The target is the Hpt domain-containing protein from Roseofilum.

Target sequence: MIPPDSISSCRAEISRNSPINRSPTSDYSDYSEPIDSYRVPDFAINLLDFQRLNSISRRNRRFQRRLLQKVLAMAHQDQHKLVTELDNQNWPVIEITAHRLKGSSANVGAIAVHQVATDLEAGAQAQNKRQCEDTLTLLKEKLVELDQFIGQHYHASRGNG

Starting binder: MITLEERAEKMLKFVFRKLAKFWEKGDDESFDKALDKAWEAFVKLMEKFAEEKRKKRKKRKRR

Computed backbone of the complex, before any changes:
Amino acid sequence: MIPPDSISSCRAEISRNSPINRSPTSDYSDYSEPIDSYRVPDFAINLLDFQRLNSISRRNRRFQRRLLQKVLAMAHQDQHKLVTELDNQNWPVIEITAHRLKGSSANVGAIAVHQVATDLEAGAQAQNKRQCEDTLTLLKEKLVELDQFIGQHYHASRGNG
Amino acid sequence: MITLEERAEKMLKFVFRKLAKFWEKGDDESFDKALDKAWEAFVKLMEKFAEEKRKKRKKRKRR
Repeated sequence: MIPPDSISSCRAEISRNSPINRSPTSDYSDYSEPIDSYRVPDFAINLLDFQRLNSISRRNRRFQRRLLQKVLAMAHQDQHKLVTELDNQNWPVIEITAHRLKGSSANVGAIAVHQVATDLEAGAQAQNKRQCEDTLTLLKEKLVELDQFIGQHYHASRGNG
Repeated sequence: MITLEERAEKMLKFVFRKLAKFWEKGDDESFDKALDKAWEAFVKLMEKFAEEKRKKRKKRKRR
């Protein structure tokens, strides 16, 4: 058995004595500071427009998590569908789907998805199969990154995560 | 007068205000259900938008 006297002290972060870090029941301290501290630096900076996300969600963390999960689910469905539609060269479907994805992601602040959807729409309008193929591959990669970011930075908020 | 994009953005922000009460009460199930419905409506609006934009683009090319 692990000695019981050390566990909660270790969880309270040995090197940090700040009352904020030791007050897990205070919602306000949890939301005011940590997201930037926990970002994976380079890819997270390009994934999300935090100013936009905070604005549309009014800084509500559960709403942010659910919006990002909705974008992720929609983009996954679109990516799967569009691989098939591109093989069939269904340019109208690709253009319409890419534009919808572009607008939906922009409103939420999902800028990596927005950029990919913009390139995909342009590829569909030009009927450039190679551009659409490369862009759909990149979309899949960005969705993995977004999913990882959500899991790392948006813990289950219902239990005051 | 206002664009469909502006309508979609206003719709999403308005929905958030209505959802805040469920969050404040800790009623996660009602919050999630309401958000799901609002998201579906938002995505349908964005898709109709995309269809209209493409129709306008094709109309220009036909000339």

Structures and outcomes alike are computed here: every verdict on binding is a prediction resting on a modelled interface, not a measurement.

Step 1 combined three swaps, L12A/L35F/A50G. In the starting binder, L12 on helix 1 lay against the target's I56. On helix 2, L35 met the target's F63 and R66, and A50 sat against I96 and H99. Predicted affinity stayed about level, so the starting design remained the incumbent. A12 lost steady contact and G50 only grazed its old neighbors, while F35 kept F63 and R66 and added the target's L67 and K70. The pose also shifted, bringing the binder's R17 onto I56 and R58. The wider ring at 35 may have offset the two smaller side chains, but the bundle can't separate them.

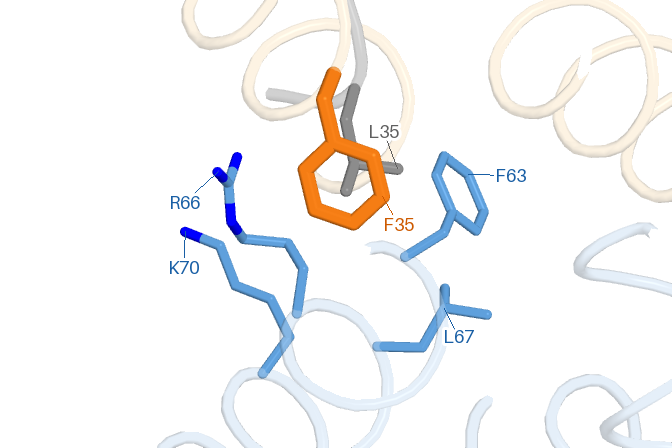
L35F beside the target's F63, R66, L67 and K70, with the old binder laid onto the new pose; the old side chain is gray, the new one orange and the target's residues blue. In every panel, a dashed line is a polar contact in that particular model; some don't hold up in repeat predictions, and the text doesn't count them.

Step 2 tried F16R/V43F. F16, on helix 1, rested on the target's S57, R58 and F63; V43, on helix 2, touched M74 and R100. The pair came out far behind in the prediction and was dropped. The model gave no pose reliable enough to read new contacts from. A likely reason is charge: arginine put a positive group where an aromatic ring had met F63, close to the target's own positive R58. What V43F contributed is unknown.

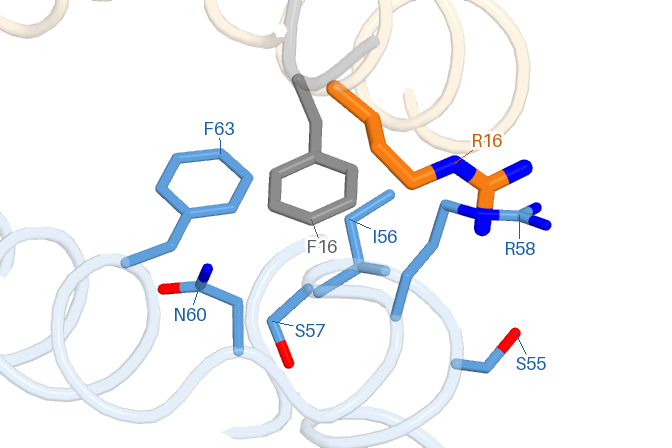
F16R, laid onto the earlier design's pose, near the target's S55, I56, S57, R58, N60 and F63.

Step 3 swapped three helix 2 residues, D28G/D36N/K53Q. D28 formed salt bridges with the target's R62 and R158, D36 did so with R66 and K70, and K53 paired with E121 while lying against H99. Predicted affinity fell a long way, and the incumbent stayed. G28 had no steady contact, N36 kept only a hydrogen bond to K70, and Q53 just brushed H99. The binder's E47 also lost its salt bridge with the target's R100. Giving up several charge pairs at once probably hurt, though no single swap can be blamed.

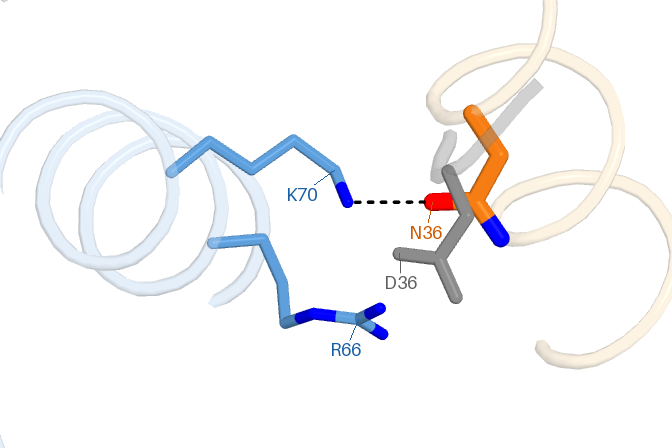
D36N facing the target's R66 and K70.

Step 4 was W39N/V43M, both on helix 2. W39 covered a broad patch of the target, touching L67, K70, V71, M74 and V108, while V43 met M74 and R100. This variant was predicted far worse than the incumbent, which was kept. Again the model offered no trustworthy pose, so the new contacts are unknown. Asparagine is small and polar, a poor replacement for a large aromatic ring on a mostly hydrophobic patch, and that is the likelier source of the loss. V43M can't be judged separately.

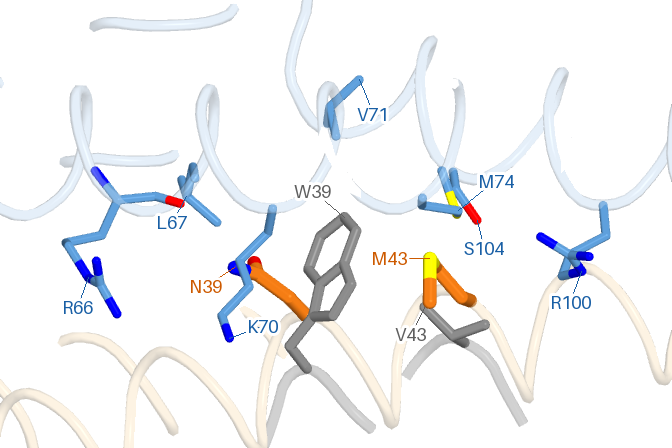
W39N and V43M, laid onto the earlier design's pose, with the target's R66, L67, K70, V71, M74, R100 and S104.

Step 5 brought D36K/E47Y, again on helix 2. D36 held salt bridges with the target's R66 and K70; E47 held one with R100 and also lay against it. The result was far behind in the prediction, leaving the incumbent in place. K36 hardly reached K70, while Y47 touched both I96 and R100. Both swaps removed a negative charge that had faced positive target residues, and lysine at 36 went further by setting like charge against like. That probably explains the drop, without showing how the two swaps share it.

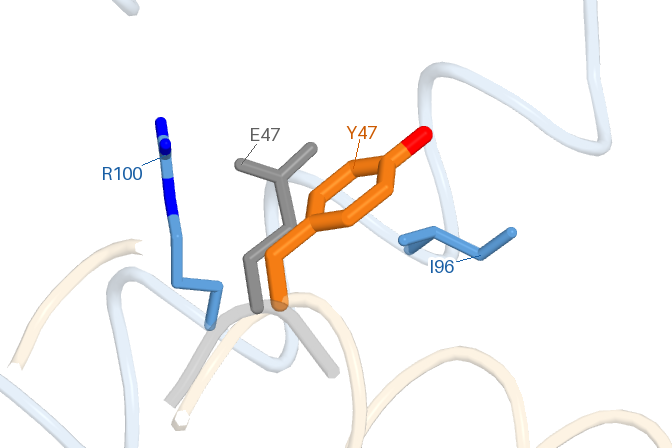
E47Y next to the target's I96 and R100.

Step 6 paired E9D on helix 1 with F42S on helix 2. E9 made a salt bridge with the target's R52, and F42 lay against S104 and N107. Predicted affinity fell, and the incumbent was retained. D9 merely grazed R52 and I56, and S42 had only a passing touch on N107. Contacts from the binder's D28 and D32 to the target's R62 went too. Both new side chains are shorter than the old ones, so lost reach is a plausible cause; which loss mattered more is open.

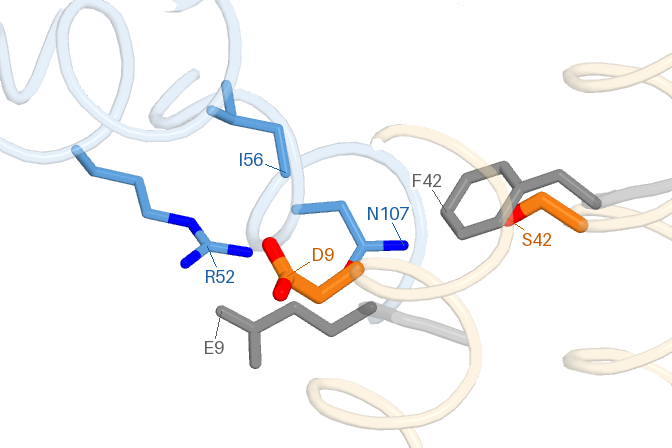
E9D and F42S with the target's R52, I56 and N107, the old binder laid onto the new pose.

Step 7 made two swaps on helix 2, E29K/R54F. E29 had no steady target contact. R54 lay against the target's P92, E95 and I96 and formed a salt bridge with E95. The variant came out ahead in the prediction and became the incumbent. F54 kept all three neighbors but gave up the salt bridge, and K29 was as free of contacts as E29 had been. An aromatic ring suits hydrophobic P92 and I96, which may outweigh the lost charge pair. R54F is the likelier source of the gain, though it wasn't tested alone.

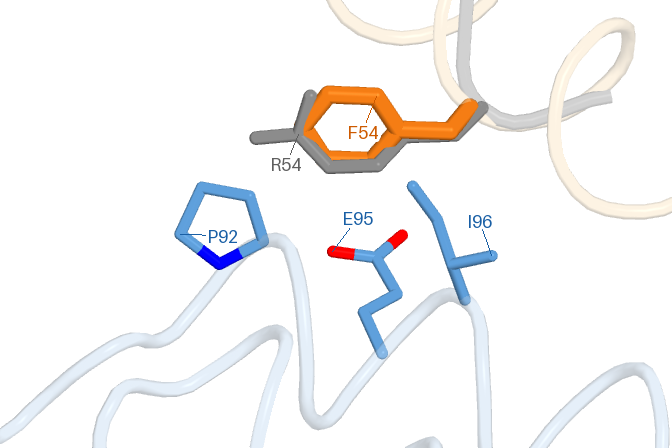
R54F against the target's P92, E95 and I96.

Step 8 tested W23Y on helix 1 with M46I on helix 2. In the new incumbent, W23 rested on the target's R62 and M46 on G103. The prediction put this pair behind, so nothing was carried forward. Y23 touched N60 and R62 and gained a hydrogen bond to R62, while I46 reached R100 as well as G103. The one loss noted elsewhere was the binder's A50 leaving R100. The new contacts look at least as good as the old, so they don't explain the result.

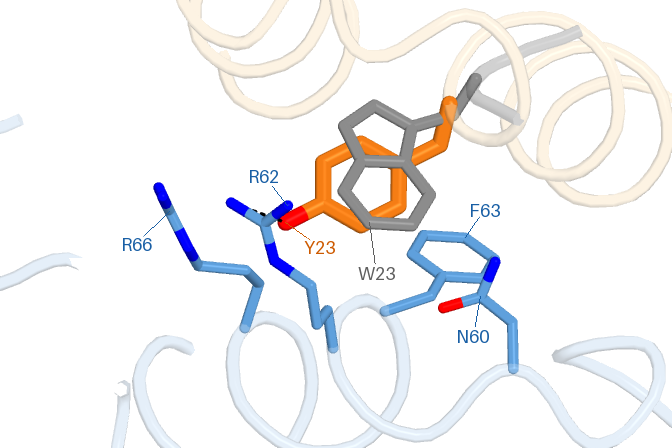
W23Y near the target's N60, R62, F63 and R66.

Step 9 stayed on helix 1 with L12E/A20L. L12 touched the target's I56 and N107. A20 sat against R58 and F63, and its backbone made a hydrogen bond to N60. Predicted affinity dropped, and the incumbent held. E12 kept I56 only. L20 kept R58 but lost both F63 and the backbone hydrogen bond, and the binder's W23 came away from R62. Leucine's extra bulk may be too much for the close fit at position 20, although E12 could have contributed.

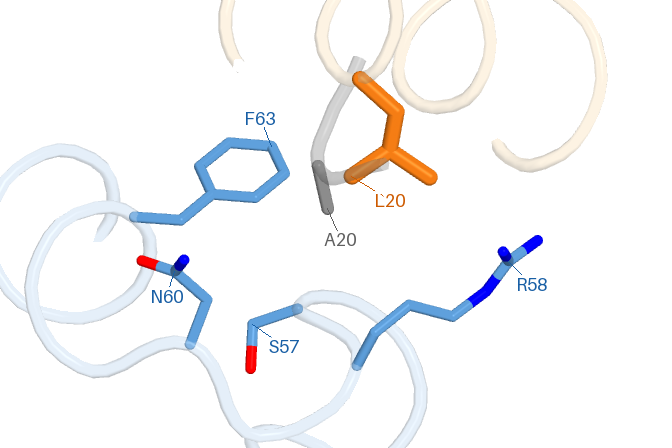
A20L beside the target's S57, R58, N60 and F63.

Step 10 joined R17Q on helix 1 to F31L and D36Q on helix 2. R17 hydrogen-bonded to the backbone of the target's S55 but sat close to R58, another positive charge. F31 lay on F63 and R66, and D36 made a salt bridge with K70. This combination was predicted better and took over as the incumbent. Q17 kept the bond to S55 and contact with R58, while Q36 replaced its salt bridge with a hydrogen bond to K70. L31 had no steady contact. Relieving the like charges at 17 is one plausible benefit, but the three swaps weren't separated.

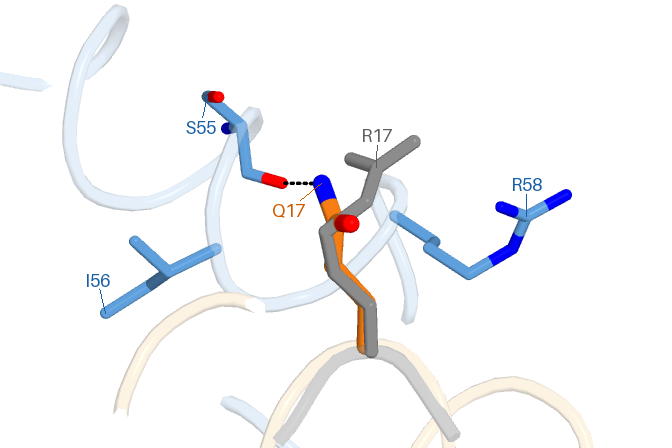
R17Q near the target's S55, I56 and R58.

Step 11 tried Q36E/F42Y on helix 2. Q36 hydrogen-bonded to the target's K70, and F42 now touched N107. The variant fell far behind in the prediction, so the incumbent stood. E36 formed a salt bridge with K70. Y42 gained hydrogen bonds to N107 and to the backbone of G103, along with contact to S104. Farther along helix 2, the binder's K53 lost its salt bridge with E121 and R57 its contact with Q125. Since both swapped residues gained contacts, the interface doesn't account for so large a drop.

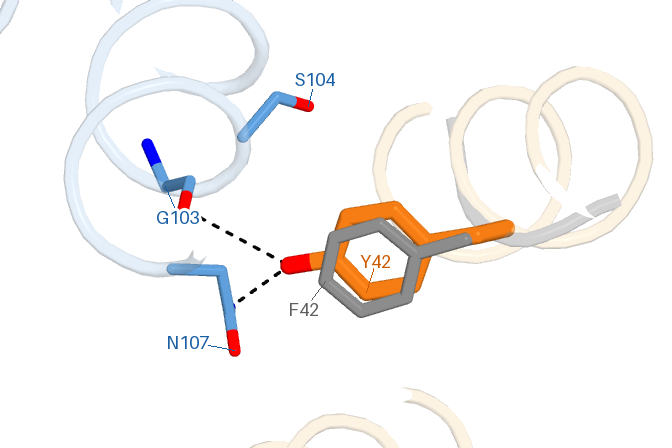
F42Y with the target's G103, S104 and N107.

Step 12 put Q36E with L19I instead. L19, on helix 1, lay against the target's F63; Q36 again started with its hydrogen bond to K70. Predicted affinity was about unchanged, and the incumbent was kept. I19 still met F63, as expected for hydrophobic side chains of similar size, and E36 again paired with K70. With Q36E giving a level result here, F42Y becomes the likelier problem in step 11, though the partners differed.

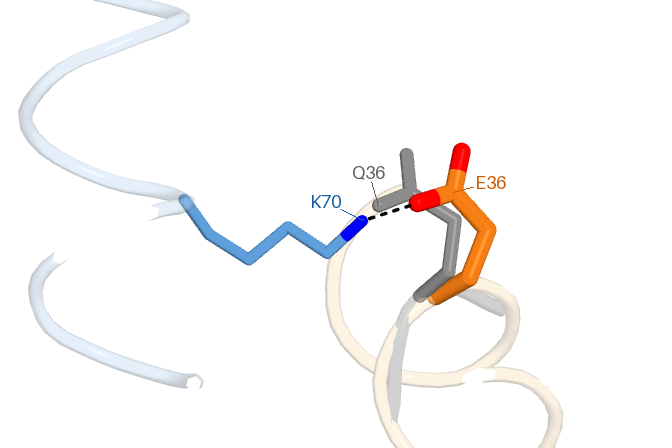
Q36E facing the target's K70.

Step 13 combined L35W and F42Y on helix 2. L35 touched the target's F63, R66, L67 and K70, and F42 touched N107. The pair was predicted far weaker than the incumbent and was set aside. W35 kept F63, L67 and K70 but lost R66, while neighboring Q36 lost its contact with K70 altogether. Y42 made the same hydrogen bonds as in step 11. Tryptophan's size may have crowded Q36 away from K70, but F42Y had already been part of one large drop.

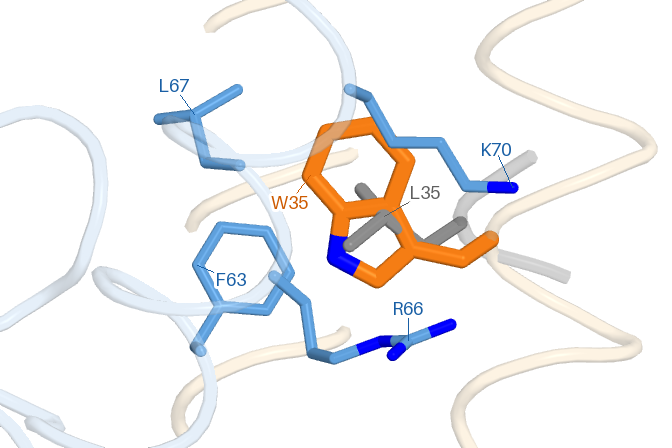
L35W among the target's F63, R66, L67 and K70.

Step 14 swapped A20S on helix 1 and F42L on helix 2. A20 lay against the target's S57 and F63, with its backbone hydrogen-bonded to N60; F42 touched N107. The prediction placed the variant behind, and the incumbent remained. S20 preserved all of that and added a side-chain hydrogen bond to the backbone of S57, while L42 reached S104 as well as N107. The changed sites therefore don't explain the fall. Elsewhere, the binder's D32 lost its salt bridge with K70, and Q36 lost contact with it, which may have contributed.

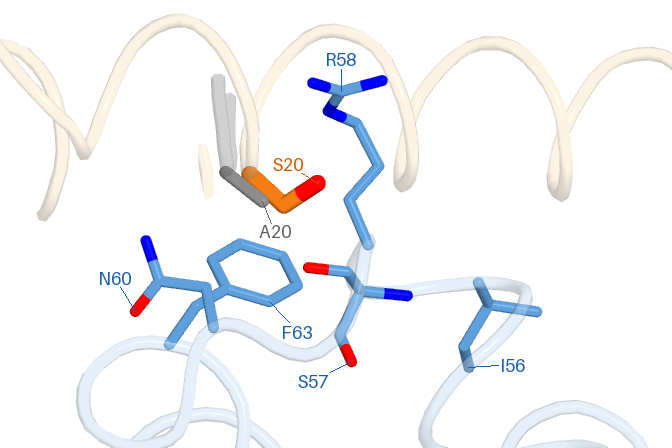
A20S beside the target's I56, S57, R58, N60 and F63.

Step 15 was D32Y/F42W on helix 2. D32 formed a salt bridge with the target's K70, and F42 touched N107. Predicted affinity came out about even, so the incumbent wasn't replaced. Y32 turned to R66, with a hydrogen bond and close contact. W42 met S104 and N107 and hydrogen-bonded to the backbone of S104. The binder's W39 lost S104 and V108. Keeping a large aromatic at 42 may have helped hold the level, with gains and losses roughly cancelling.

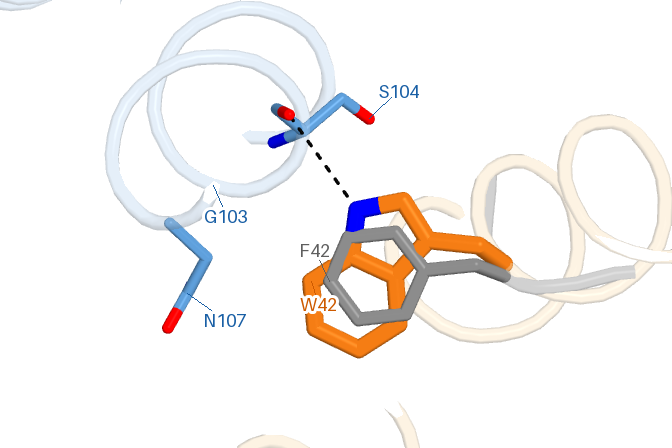
F42W with the target's G103, S104 and N107.

Step 16 tried F16Y on helix 1 with E47Y on helix 2. F16 lay among the target's I56, F63 and L67, and E47 touched R100. The outcome was a large predicted loss, and the incumbent stayed. Y16 kept its three neighbors and added V108, but Y47 left R100 for I96. The pose shifted, and the binder's K13 lost its hydrogen bond to S55. As in step 5, E47Y removed a negative charge near R100, a likely part of the cost; the share due to F16Y is unclear.

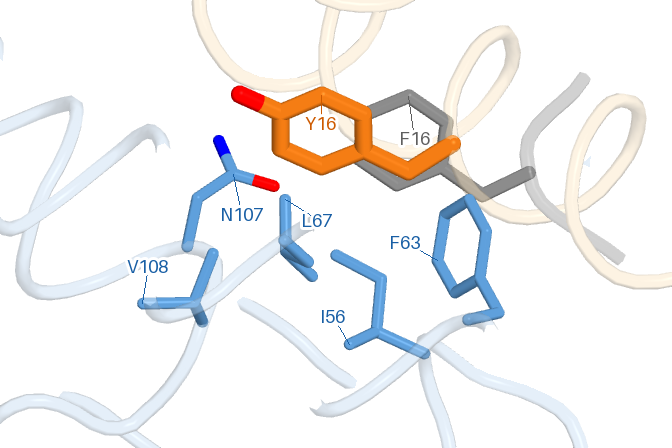
F16Y near the target's I56, F63, L67, N107 and V108.

Step 17 swapped two neighbors on helix 2, L35F/Q36Y. L35 touched the target's F63, R66, L67 and K70, and Q36 hydrogen-bonded to K70. Predicted affinity fell, leaving the incumbent unchanged. F35 held all four of its neighbors, but Y36 only skimmed K70, and the binder's D32 lost its salt bridge with the same lysine. The weakened polar hold on K70 is the likely reason, which points more toward Q36Y than L35F.

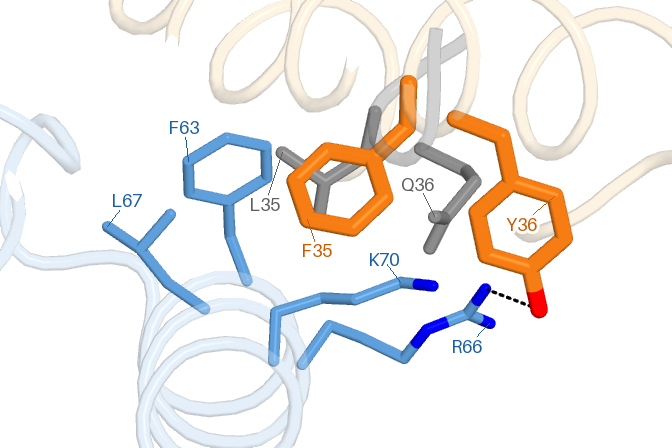
L35F and Q36Y with the target's F63, R66, L67 and K70.

Step 18 returned to helix 1 with L12A/A20R. L12 now only grazed the target's N107, while A20 lay against S57 and F63, its backbone hydrogen-bonded to N60. The variant was predicted to bind less well, and the incumbent was kept. A12 behaved much as L12 had, but R20 lost every steady contact, and the binder's K13 came away from S55 and I56. A long, charged side chain probably can't take alanine's close position here, so A20R is the likelier cause.

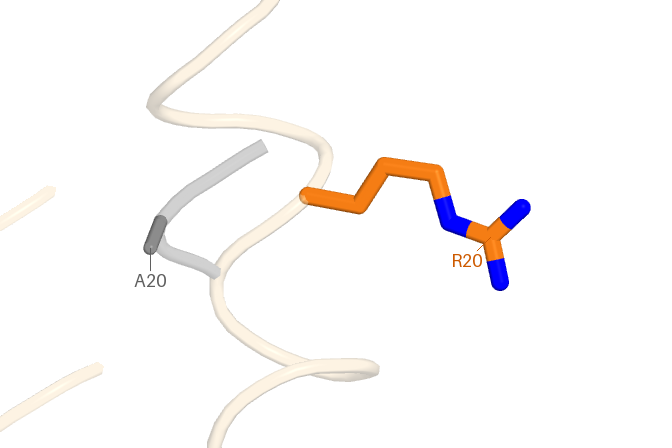
A20R, with the old binder laid onto the new pose; no target residue is close enough to be drawn.

Step 19 paired E24D on helix 1 with W39F on helix 2. E24 had no steady target contact, while W39 spread over the target's L67, K70, V71, M74, S104 and V108. The prediction put this variant ahead, and it became the incumbent. D24 gained a hydrogen bond to N60 and a salt bridge with R62. F39 kept K70, V71 and M74 but gave up the other three, and the binder's F42 regained S104. The new charge pair at 24 is a plausible source of the gain; W39F at least appears tolerated beside it.

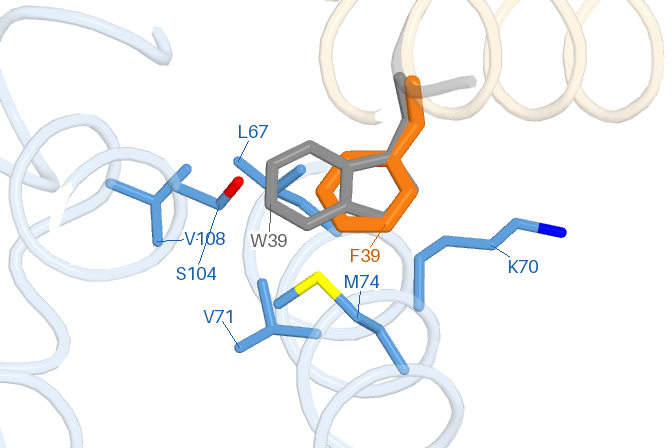
W39F over the target's L67, K70, V71, M74, S104 and V108.

The design from step 19 was the overall best, predicted to bind far better than the start: MITLEERAEKMLKFVFQKLAKFWDKGDDKSLDKALQKAFEAFVKLMEKFAEEKFKKRKKRKRR

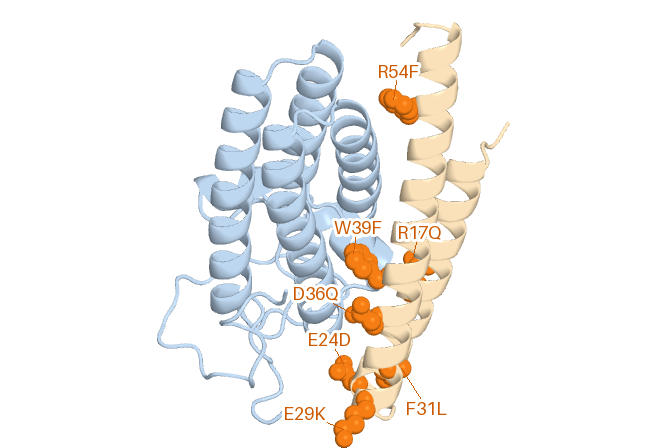
The whole final complex, target pale blue and binder pale orange, with the side chains that differ from the start as orange spheres.

What the predictions favor for this target is a two-helix binder with a hydrophobic center and polar or negative side chains facing the target's positive residues. On helix 1, F16 sits among I56, F63 and L67, and both bundles that changed it fell far behind. A20 is best left small: leucine, serine and arginine there all came in losing pairs, although serine kept its contacts. Glutamine at 17 is favored beside R58, and aspartate at 24 can pair with R62.

On helix 2, position 39 wants an aromatic ring over K70, V71 and M74. Phenylalanine appeared in a winning pair, asparagine in a badly losing one. Position 42 also favors a ring without tyrosine's hydroxyl: tryptophan held level, while both tyrosine bundles dropped sharply. Leucine suits 35, with phenylalanine possibly tolerated and tryptophan doubtful. Glutamine or glutamate at 36 can hold K70; lysine and tyrosine there are best avoided. Phenylalanine at 54 fits P92 and I96.

Keep the negative charge at 47 near R100, since both bundles with tyrosine there lost heavily. Adding contacts isn't enough by itself, as tyrosine at 42 showed. Most swaps were tested in company, so these are leanings within a set of predictions, and whether any of the designs really binds is unknown.